# A nanobody on the surface of an antibiotic biosynthesis monooxygenase

The surface covered by this nanobody belongs to an antibiotic biosynthesis monooxygenase from Alphaproteobacteria. It combines helical stretches, adjoining loops and parts of strands, with aromatic and small side chains lying among charged ones. Every structure here is computed, as is every verdict on binding, and none comes from measurement.

Target sequence: MLISFLPVSRLLTSIHKDPLMTISHGFHAAIPARPGKGDALVALLLEAPAIDNDDCLVFLVGRSANTPDLVFLTEGWRSEAAHGRAFNSAAGKAYTARLAQFVGGETLYTDELPVGGKAVLG

Starting nanobody: QVQLQESGGGLVQAGGSLRLSCAASGSSFDFPFMGWYRQAPGKQREFVAISVDDIIVYAGSVKGRFTISRDNAKNTVYLQMNSLEPEDTAVYYCNVGRYYRSYWGQGTQVTVSA

Predicted complex (target, then binder):
Amino acid sequence: MLISFLPVSRLLTSIHKDPLMTISHGFHAAIPARPGKGDALVALLLEAPAIDNDDCLVFLVGRSANTPDLVFLTEGWRSEAAHGRAFNSAAGKAYTARLAQFVGGETLYTDELPVGGKAVLG
Amino acid sequence: QVQLQESGGGLVQAGGSLRLSCAASGSSFDFPFMGWYRQAPGKQREFVAISVDDIIVYAGSVKGRFTISRDNAKNTVYLQMNSLEPEDTAVYYCNVGRYYRSYWGQGTQVTVSA
Repeated sequence: MLISFLPVSRLLTSIHKDPLMTISHGFHAAIPARPGKGDALVALLLEAPAIDNDDCLVFLVGRSANTPDLVFLTEGWRSEAAHGRAFNSAAGKAYTARLAQFVGGETLYTDELPVGGKAVLG
Repeated sequence: QVQLQESGGGLVQAGGSLRLSCAASGSSFDFPFMGWYRQAPGKQREFVAISVDDIIVYAGSVKGRFTISRDNAKNTVYLQMNSLEPEDTAVYYCNVGRYYRSYWGQGTQVTVSA
């Protein structure tokens, strides 16, 4: 005789997304550095105030495998408003002015609405 | 869709002045970043003057001669170029943006004759 019984763990089927883990605003940038300045641009990007901002959930800096001075940036933010507040802060503006001096060509931006995924960064 | 309208370029004698302007339209957003870059024949594109709201930076070669200014109500950036030298000859590009998003103009030619 089998006793049909629901495990206690099934009472926890309601899964709430942590609001701090929800990304609703993102973009990608392809940033050509001035020739020979790819390393300097990467170093400056890794100093971004966004990295220490609790509203920035993705900040990924990469380099083109074939073009050393072409740098890629991927950002994911809790909201567009949170991104705007960070940029409009004194630290954000000063950082942007420093960054812009290393740009050697047209920057390509692609906005996106993040839908999910996984990131593990070292 | 953001559109940039550059104007004010042309031919000028050394020692002369020009005023460039660049009006951004097609967006309901402000552009905190506004700037000017230039590219001379056979050279890399380089920054000339950058404004991020009230923070202003000039390239060393133009400091004291060029002045960037902006009219936020019109989403327009200006470059007043005084004491022009033949080495200032270049295509000047307007660049405007909101945090990591930027748009570039088609460029306007500035030619400074001796």

Residues are numbered sequentially along each chain, without an antibody numbering scheme. At the start, the nanobody's CDR1 and CDR2 loops lie against the target's helices, while CDR3 spans helix and strand residues. The framework also takes part, reaching the target's Pro35 and the stretch from Ala100 to Glu106. Each design makes one swap in the best design so far.

## Serine in place of Asp30

Swapped into the starting nanobody, serine in place of Asp30 is predicted to impair binding. This CDR1 aspartate has no lasting contact with the target, yet the variant cannot be placed reliably. The contacts do not explain the loss, and Asp30 stays.

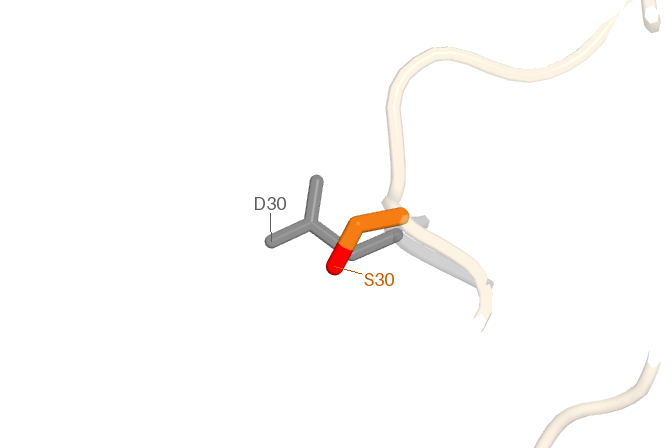
Serine in place of Asp30, overlaid on the earlier design's pose, with the old side chain gray and the new one orange; target residues, blue in the close-ups, are too distant to appear here. Each close-up shows one of several predicted models, with close polar atoms joined by dashes; the discussion ignores those that don't recur across predictions.

## Tryptophan in place of Phe33

Tryptophan in place of Phe33 renders the nanobody more potent in predicted binding. The CDR1 phenylalanine rests on the target's Ala100, whereas the tryptophan rests on Thr96. Nearby, the binder's Phe47 picks up the target's Ala100, and its Ile50 gains Ala97. These small helix residues plausibly leave room for a broader ring. This becomes the best design so far.

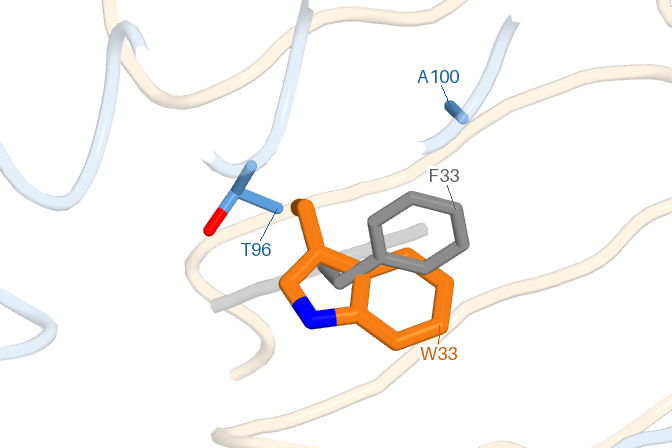
Tryptophan in place of Phe33, with the target's Thr96 and Ala100.

## Leucine in place of Ile50

The predicted consequence of leucine in place of Ile50 is greatly weakened binding. In CDR2, the isoleucine covers the target's Ala97 and Ala100; with leucine, the complex has no dependable arrangement. The two side chains are equally large but branch at different atoms, which suggests that shape matters against these alanines. Ile50 is kept.

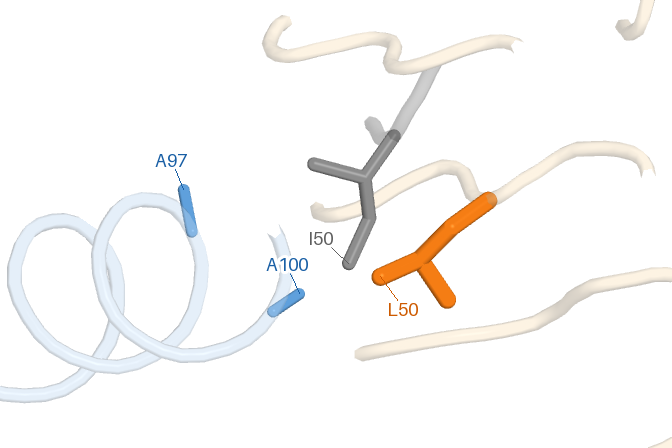
Leucine in place of Ile50, with the target's Ala97 and Ala100.

## Tryptophan in place of Tyr99

With tryptophan in place of Tyr99, binding probably deteriorates in the model. This CDR3 tyrosine lies across the target's His83, Gly84 and Phe87, where the glycine's lack of a side chain lets a ring approach the helix closely. The variant's position on the target is uncertain, perhaps because the wider indole fits that space poorly. The tyrosine remains.

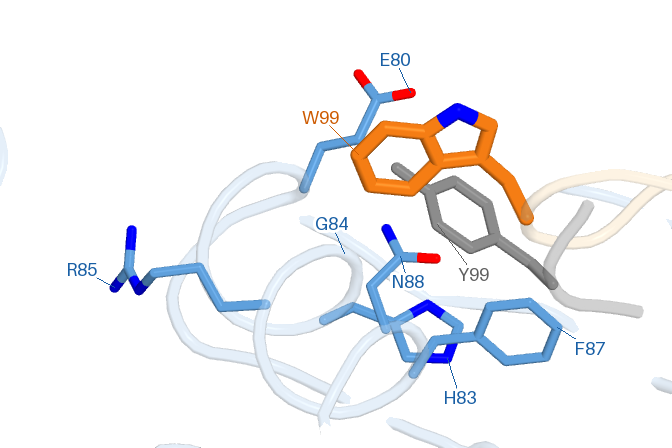
Tryptophan in place of Tyr99, with target residues including His83, Gly84 and Phe87.

## Proline in place of Val57

The computed effect of proline in place of Val57 on binding is detrimental. The CDR2 valine only grazes the target's Ala97 and Gln101, and proline sits more fully against both. Closer contact therefore brings no net gain. Proline restricts the backbone and removes an amide hydrogen, which may cost more than the packing returns. Val57 is retained.

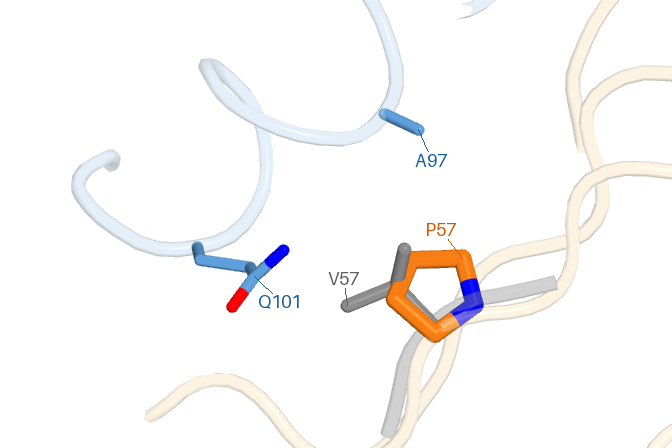
Proline in place of Val57, with the target's Ala97 and Gln101.

## Methionine in place of Tyr99

With methionine in place of Tyr99, the nanobody's predicted grip loosens. The tyrosine's contacts with the target's His83, Gly84 and Phe87 give way to an uncertain docking. Methionine is hydrophobic but flexible and lacks a flat face, so nonpolar character alone seems insufficient here. The swap is dropped.

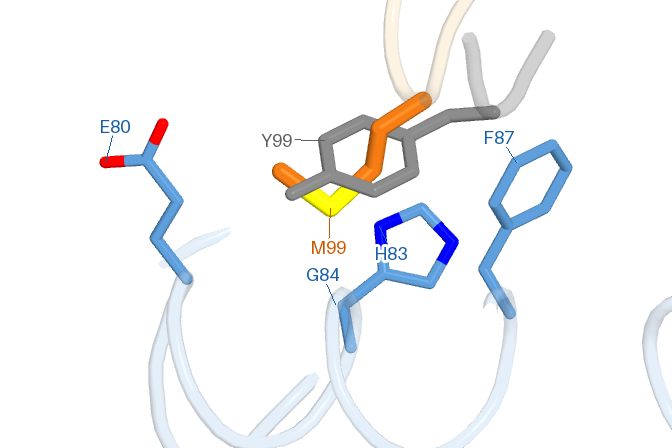
Methionine in place of Tyr99, with the target's Glu80, His83, Gly84 and Phe87.

## Arginine in place of Ile55

Introduced into the best design so far, arginine in place of Ile55 is predicted to impair binding severely. The CDR2 isoleucine leans against the target's Lys93 and Ala94, and the arginine variant finds no reliable placement. A likely reason is that a compact nonpolar contact is exchanged for a positive charge beside the positive lysine. Ile55 stays.

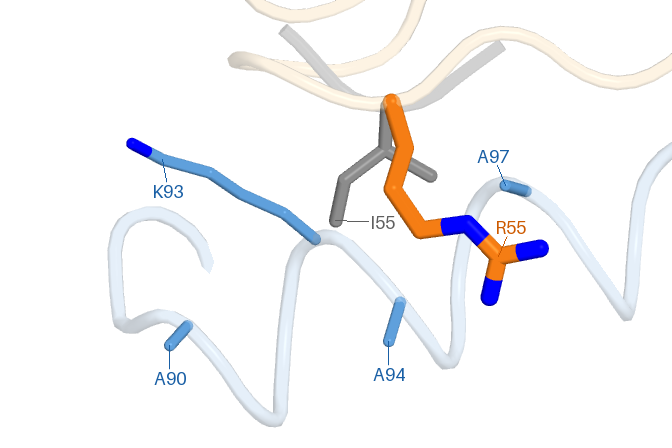
Arginine in place of Ile55, overlaid on the earlier design's pose, with the target's Ala90, Lys93, Ala94 and Ala97.

## Alanine in place of Tyr100

Alanine in place of Tyr100 renders the nanobody far less potent in predicted binding. This CDR3 tyrosine nestles among the target's Phe27, Leu73, Leu99 and Tyr109 and forms a hydrogen bond with Glu75. A methyl group can neither fill that hydrophobic space nor supply the bond, which probably explains why the modelled complex loses definition. The tyrosine is kept.

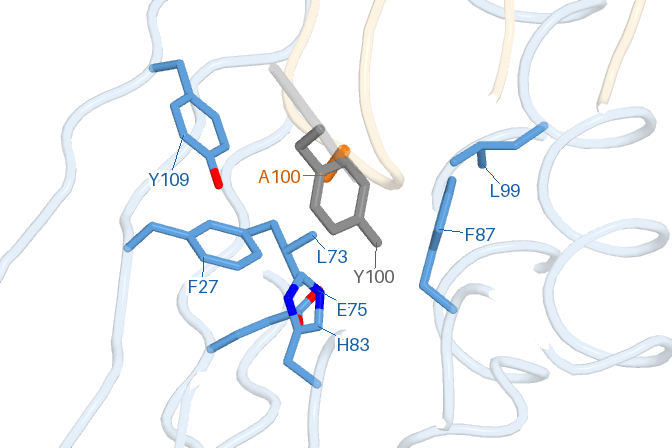
Alanine in place of Tyr100, with target residues including Phe27, Leu73, Glu75, Leu99 and Tyr109.

## Histidine in place of Tyr99

The expected consequence of histidine in place of Tyr99 is much weaker binding. Histidine keeps an aromatic ring, but a smaller and more polar one, and no trustworthy complex emerges. It presumably covers the target's His83, Gly84 and Phe87 less well than tyrosine does. The swap is set aside.

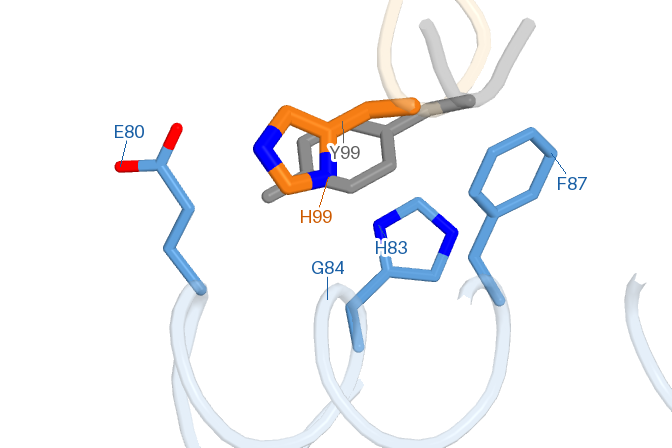
Histidine in place of Tyr99, with the target's Glu80, His83, Gly84 and Phe87.

## Asparagine in place of Tyr99

With asparagine in place of Tyr99, binding probably deteriorates sharply, according to the prediction. The variant's orientation on the target is unresolved. A short polar amide appears to be a poor substitute for a ring that spans the target's helix from His83 to Phe87. Tyr99 remains.

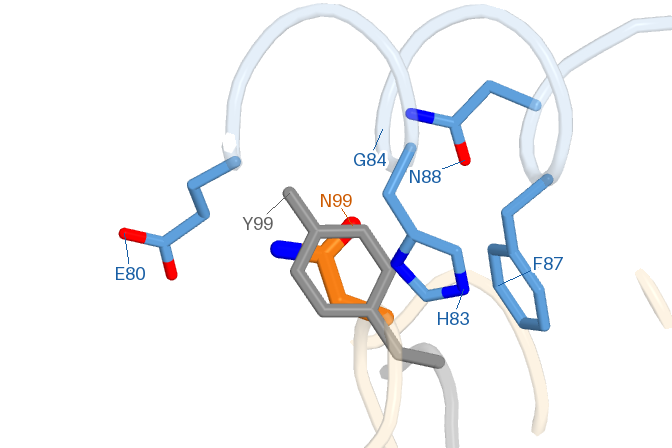
Asparagine in place of Tyr99, with target residues including His83, Gly84 and Phe87.

## Glutamine in place of Asp53

The modelled effect of glutamine in place of Asp53 on binding is strongly detrimental. The CDR2 aspartate lies against the target's Lys93 and forms a salt bridge with it. Glutamine can make hydrogen bonds but carries no charge, and the variant cannot be docked with confidence. The lost charge pair is the likely cause, and Asp53 is retained.

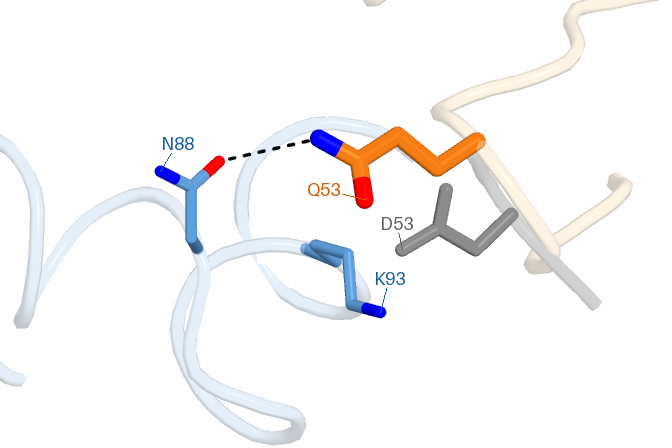
Glutamine in place of Asp53, with the target's Asn88 and Lys93.

## Leucine in place of Tyr100

With leucine in place of Tyr100, the computed grip loosens, and the binding geometry becomes uncertain. The loss is milder than with alanine, consistent with leucine supplying some of the bulk needed among the target's Phe27, Leu73, Leu99 and Tyr109. It still lacks the ring and the hydroxyl that can reach Glu75. The tyrosine stays.

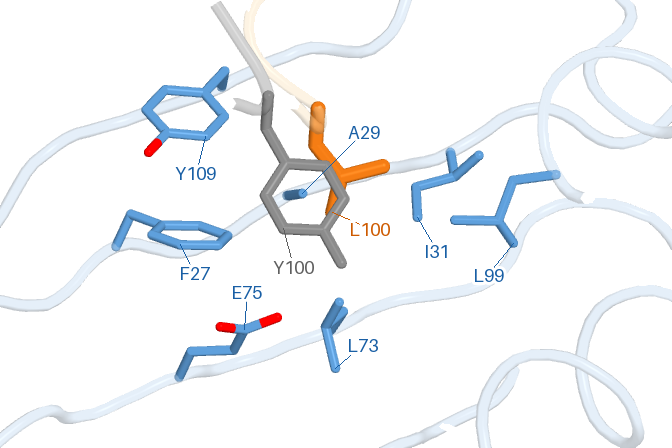
Leucine in place of Tyr100, with target residues including Phe27, Leu73, Glu75, Leu99 and Tyr109.

## Glutamine in place of Tyr99

Swapped into the best design so far, glutamine in place of Tyr99 is expected to impair binding. Again, no settled arrangement replaces the contacts with the target's His83, Gly84 and Phe87. Glutamine, methionine and tryptophan all cost less than the shorter histidine and asparagine, so reach may count for something. None matches tyrosine, which is kept.

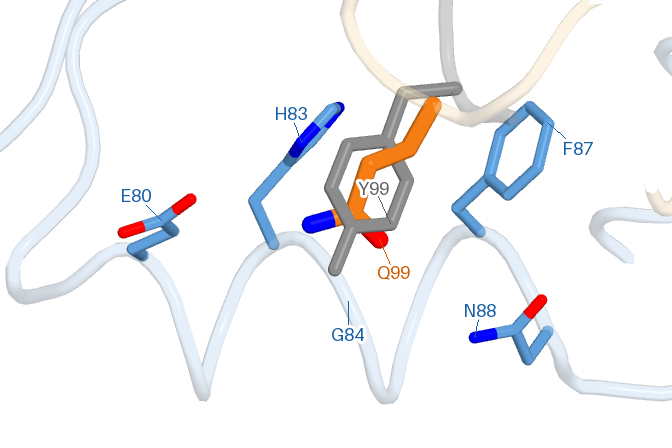
Glutamine in place of Tyr99, with target residues including His83, Gly84 and Phe87.

## Tryptophan in place of Asp53

Tryptophan in place of Asp53 renders the nanobody much less potent in modelled binding, and its placement becomes doubtful. An indole can lie along a lysine side chain, but it cannot reproduce the salt bridge to the target's Lys93. Two very different neutral replacements now fare badly, pointing to the negative charge as the useful feature. Asp53 remains.

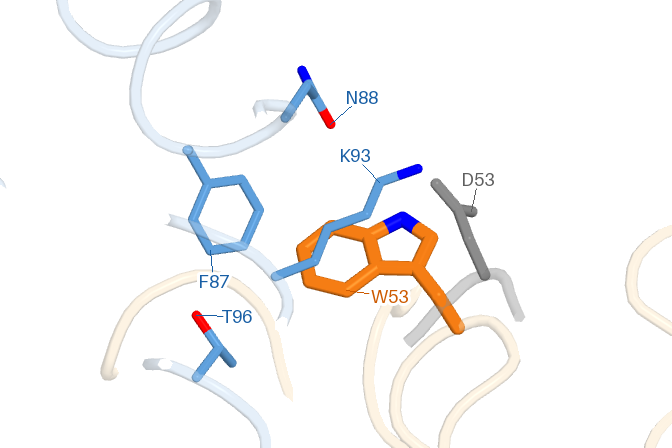
Tryptophan in place of Asp53, with the target's Phe87, Asn88, Lys93 and Thr96.

## Glycine in place of Arg101

The predicted consequence of glycine in place of Arg101 is greatly strengthened binding. The CDR3 arginine touches the target's Tyr109 and forms a salt bridge with Asp111. Glycine gives up both and makes a backbone hydrogen bond to the target's Thr107.

Elsewhere, the binder's Arg98 gains a salt bridge to the target's Glu80, Trp33 reaches the target's Ala100, and Tyr37 meets its Val103. The binder's Tyr100 loses touch with the target's Leu73. Less bulk and a freer backbone may let the loop settle in a way that suits the wider interface. This becomes the best design so far, carrying Trp33 and Gly101.

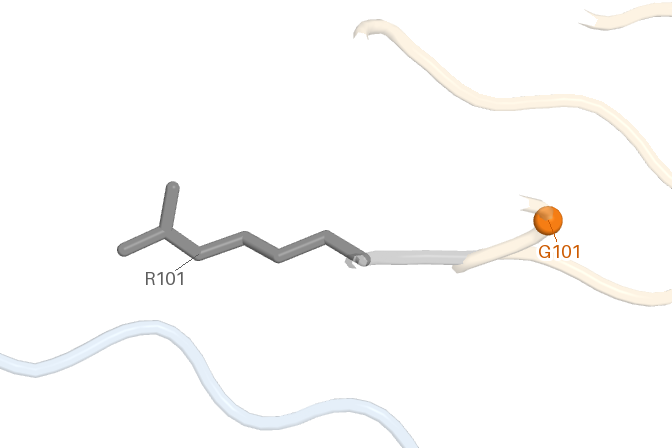
Glycine in place of Arg101, with the old binder overlaid on the new pose and no target residue near enough to be drawn.

## Leucine in place of Ile56

With leucine in place of Ile56, binding probably deteriorates in the model. Neither side chain keeps a contact with the target from this CDR2 position, so the interface offers no direct explanation. Ile56 is retained.

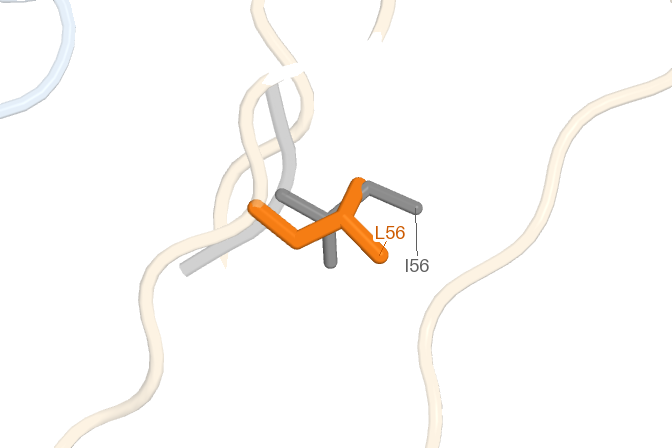
Leucine in place of Ile56, with no target residue close enough to appear.

## Asparagine in place of Pro32

The computed effect of asparagine in place of Pro32 on binding is strongly favorable. Both CDR1 residues rest against the target's Phe87, and the contacts change elsewhere. The binder's Tyr100 trades its hydrogen bond to the target's Glu75 for one to His83, lying against that histidine and leaving Leu99. The binder's Trp104 gains contact with the target's Val103.

Releasing proline's backbone constraint may allow this adjustment, though the link is indirect. Asn32 joins Trp33 and Gly101 in the best design so far.

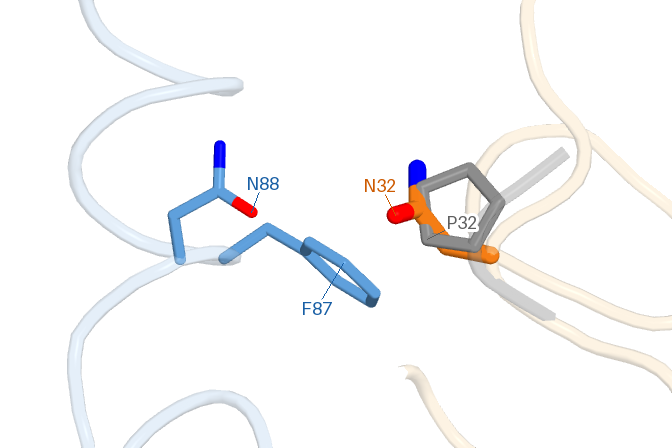
Asparagine in place of Pro32, with the target's Phe87 and Asn88.

## Glycine in place of Asn95

With glycine in place of Asn95, the predicted grip loosens greatly. The asparagine, at the base of CDR3, only brushes the target's Thr107, and glycine has no persistent contact.

The binder's Tyr37, Phe47 and Val52 lose the target's Val103, Ala100 and Phe87, respectively. In exchange, its Ile50 meets Gln101, its Tyr100 meets Leu73, and its Arg45 forms a backbone hydrogen bond with the target's Arg34. Such scattered shifts suggest that Asn95 supports the shape of the binding face, and it stays.

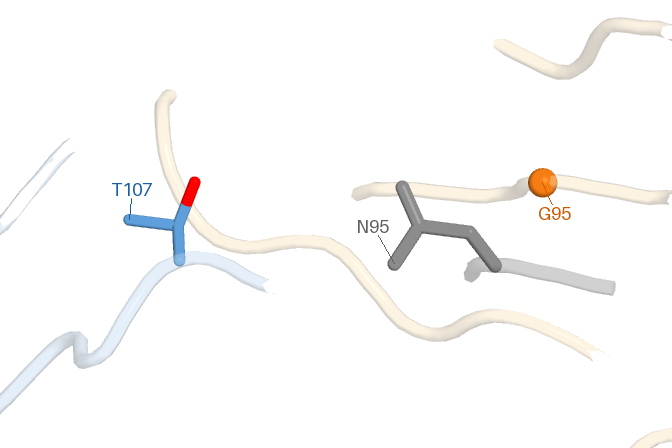
Glycine in place of Asn95, with the target's Thr107.

## Glutamine in place of Arg98

Placed in the best design so far, glutamine in place of Arg98 is predicted to impair binding severely. The CDR3 arginine forms a salt bridge with the target's Glu80, and the variant has no dependable docking. Glutamine is shorter and neutral, so loss of that charge pair is the likely reason. Arg98 is kept.

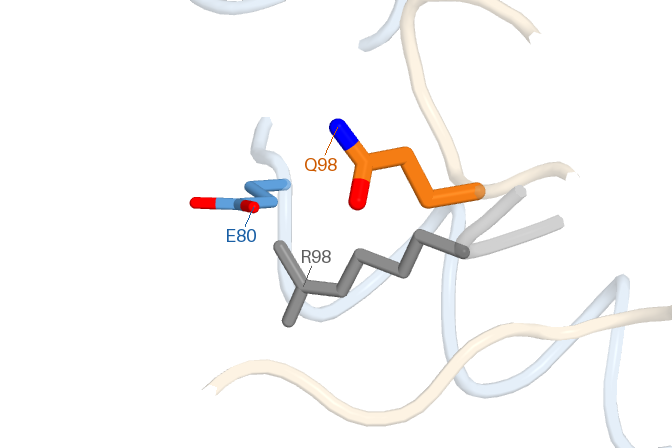
Glutamine in place of Arg98, overlaid on the earlier design's pose, with the target's Glu80.

## The final design

The best design overall carries asparagine in place of Pro32, tryptophan in place of Phe33 and glycine in place of Arg101. Its interface is modelled with confidence, and its predicted binding is far stronger than that of the starting nanobody.

Final sequence: QVQLQESGGGLVQAGGSLRLSCAASGSSFDFNWMGWYRQAPGKQREFVAISVDDIIVYAGSVKGRFTISRDNAKNTVYLQMNSLEPEDTAVYYCNVGRYYGSYWGQGTQVTVSA

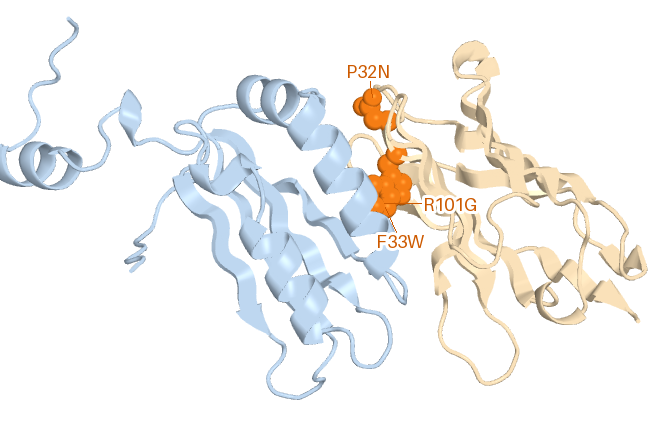
The whole final complex, with the target pale blue, the binder pale orange and the side chains that differ from the start as orange spheres.

## What this target wants from a binder

The predictions favor closely fitted nonpolar side chains along the target's helices. The binder's Trp33 covers Thr96 and Ala100, its Ile50 meets Ala100, and its Ile55 lies against Lys93 and Ala94. In CDR3 they favor tyrosines: Tyr99 over the target's His83, Gly84 and Phe87, and Tyr100 among Phe27, His83, Thr96 and Tyr109, with a hydrogen bond to His83. The framework's Tyr37, Phe47 and Trp104 extend the modelled interface from the target's Ala100 to Thr107, though their roles are untested by swaps.

The predictions also favor a negative charge at binder position 53 for the target's Lys93, and a positive one at position 98 for Glu80. Glycine is preferred at binder position 101, even at the price of a salt bridge, and asparagine is preferred to proline at position 32.

They weigh against neutralizing binder positions 53 or 98, replacing either of these CDR3 tyrosines, and putting leucine at 50, arginine at 55 or proline at 57. The binder's Asp30, Ile56 and Asn95 also seem worth keeping, although they make little or no direct contact with the target.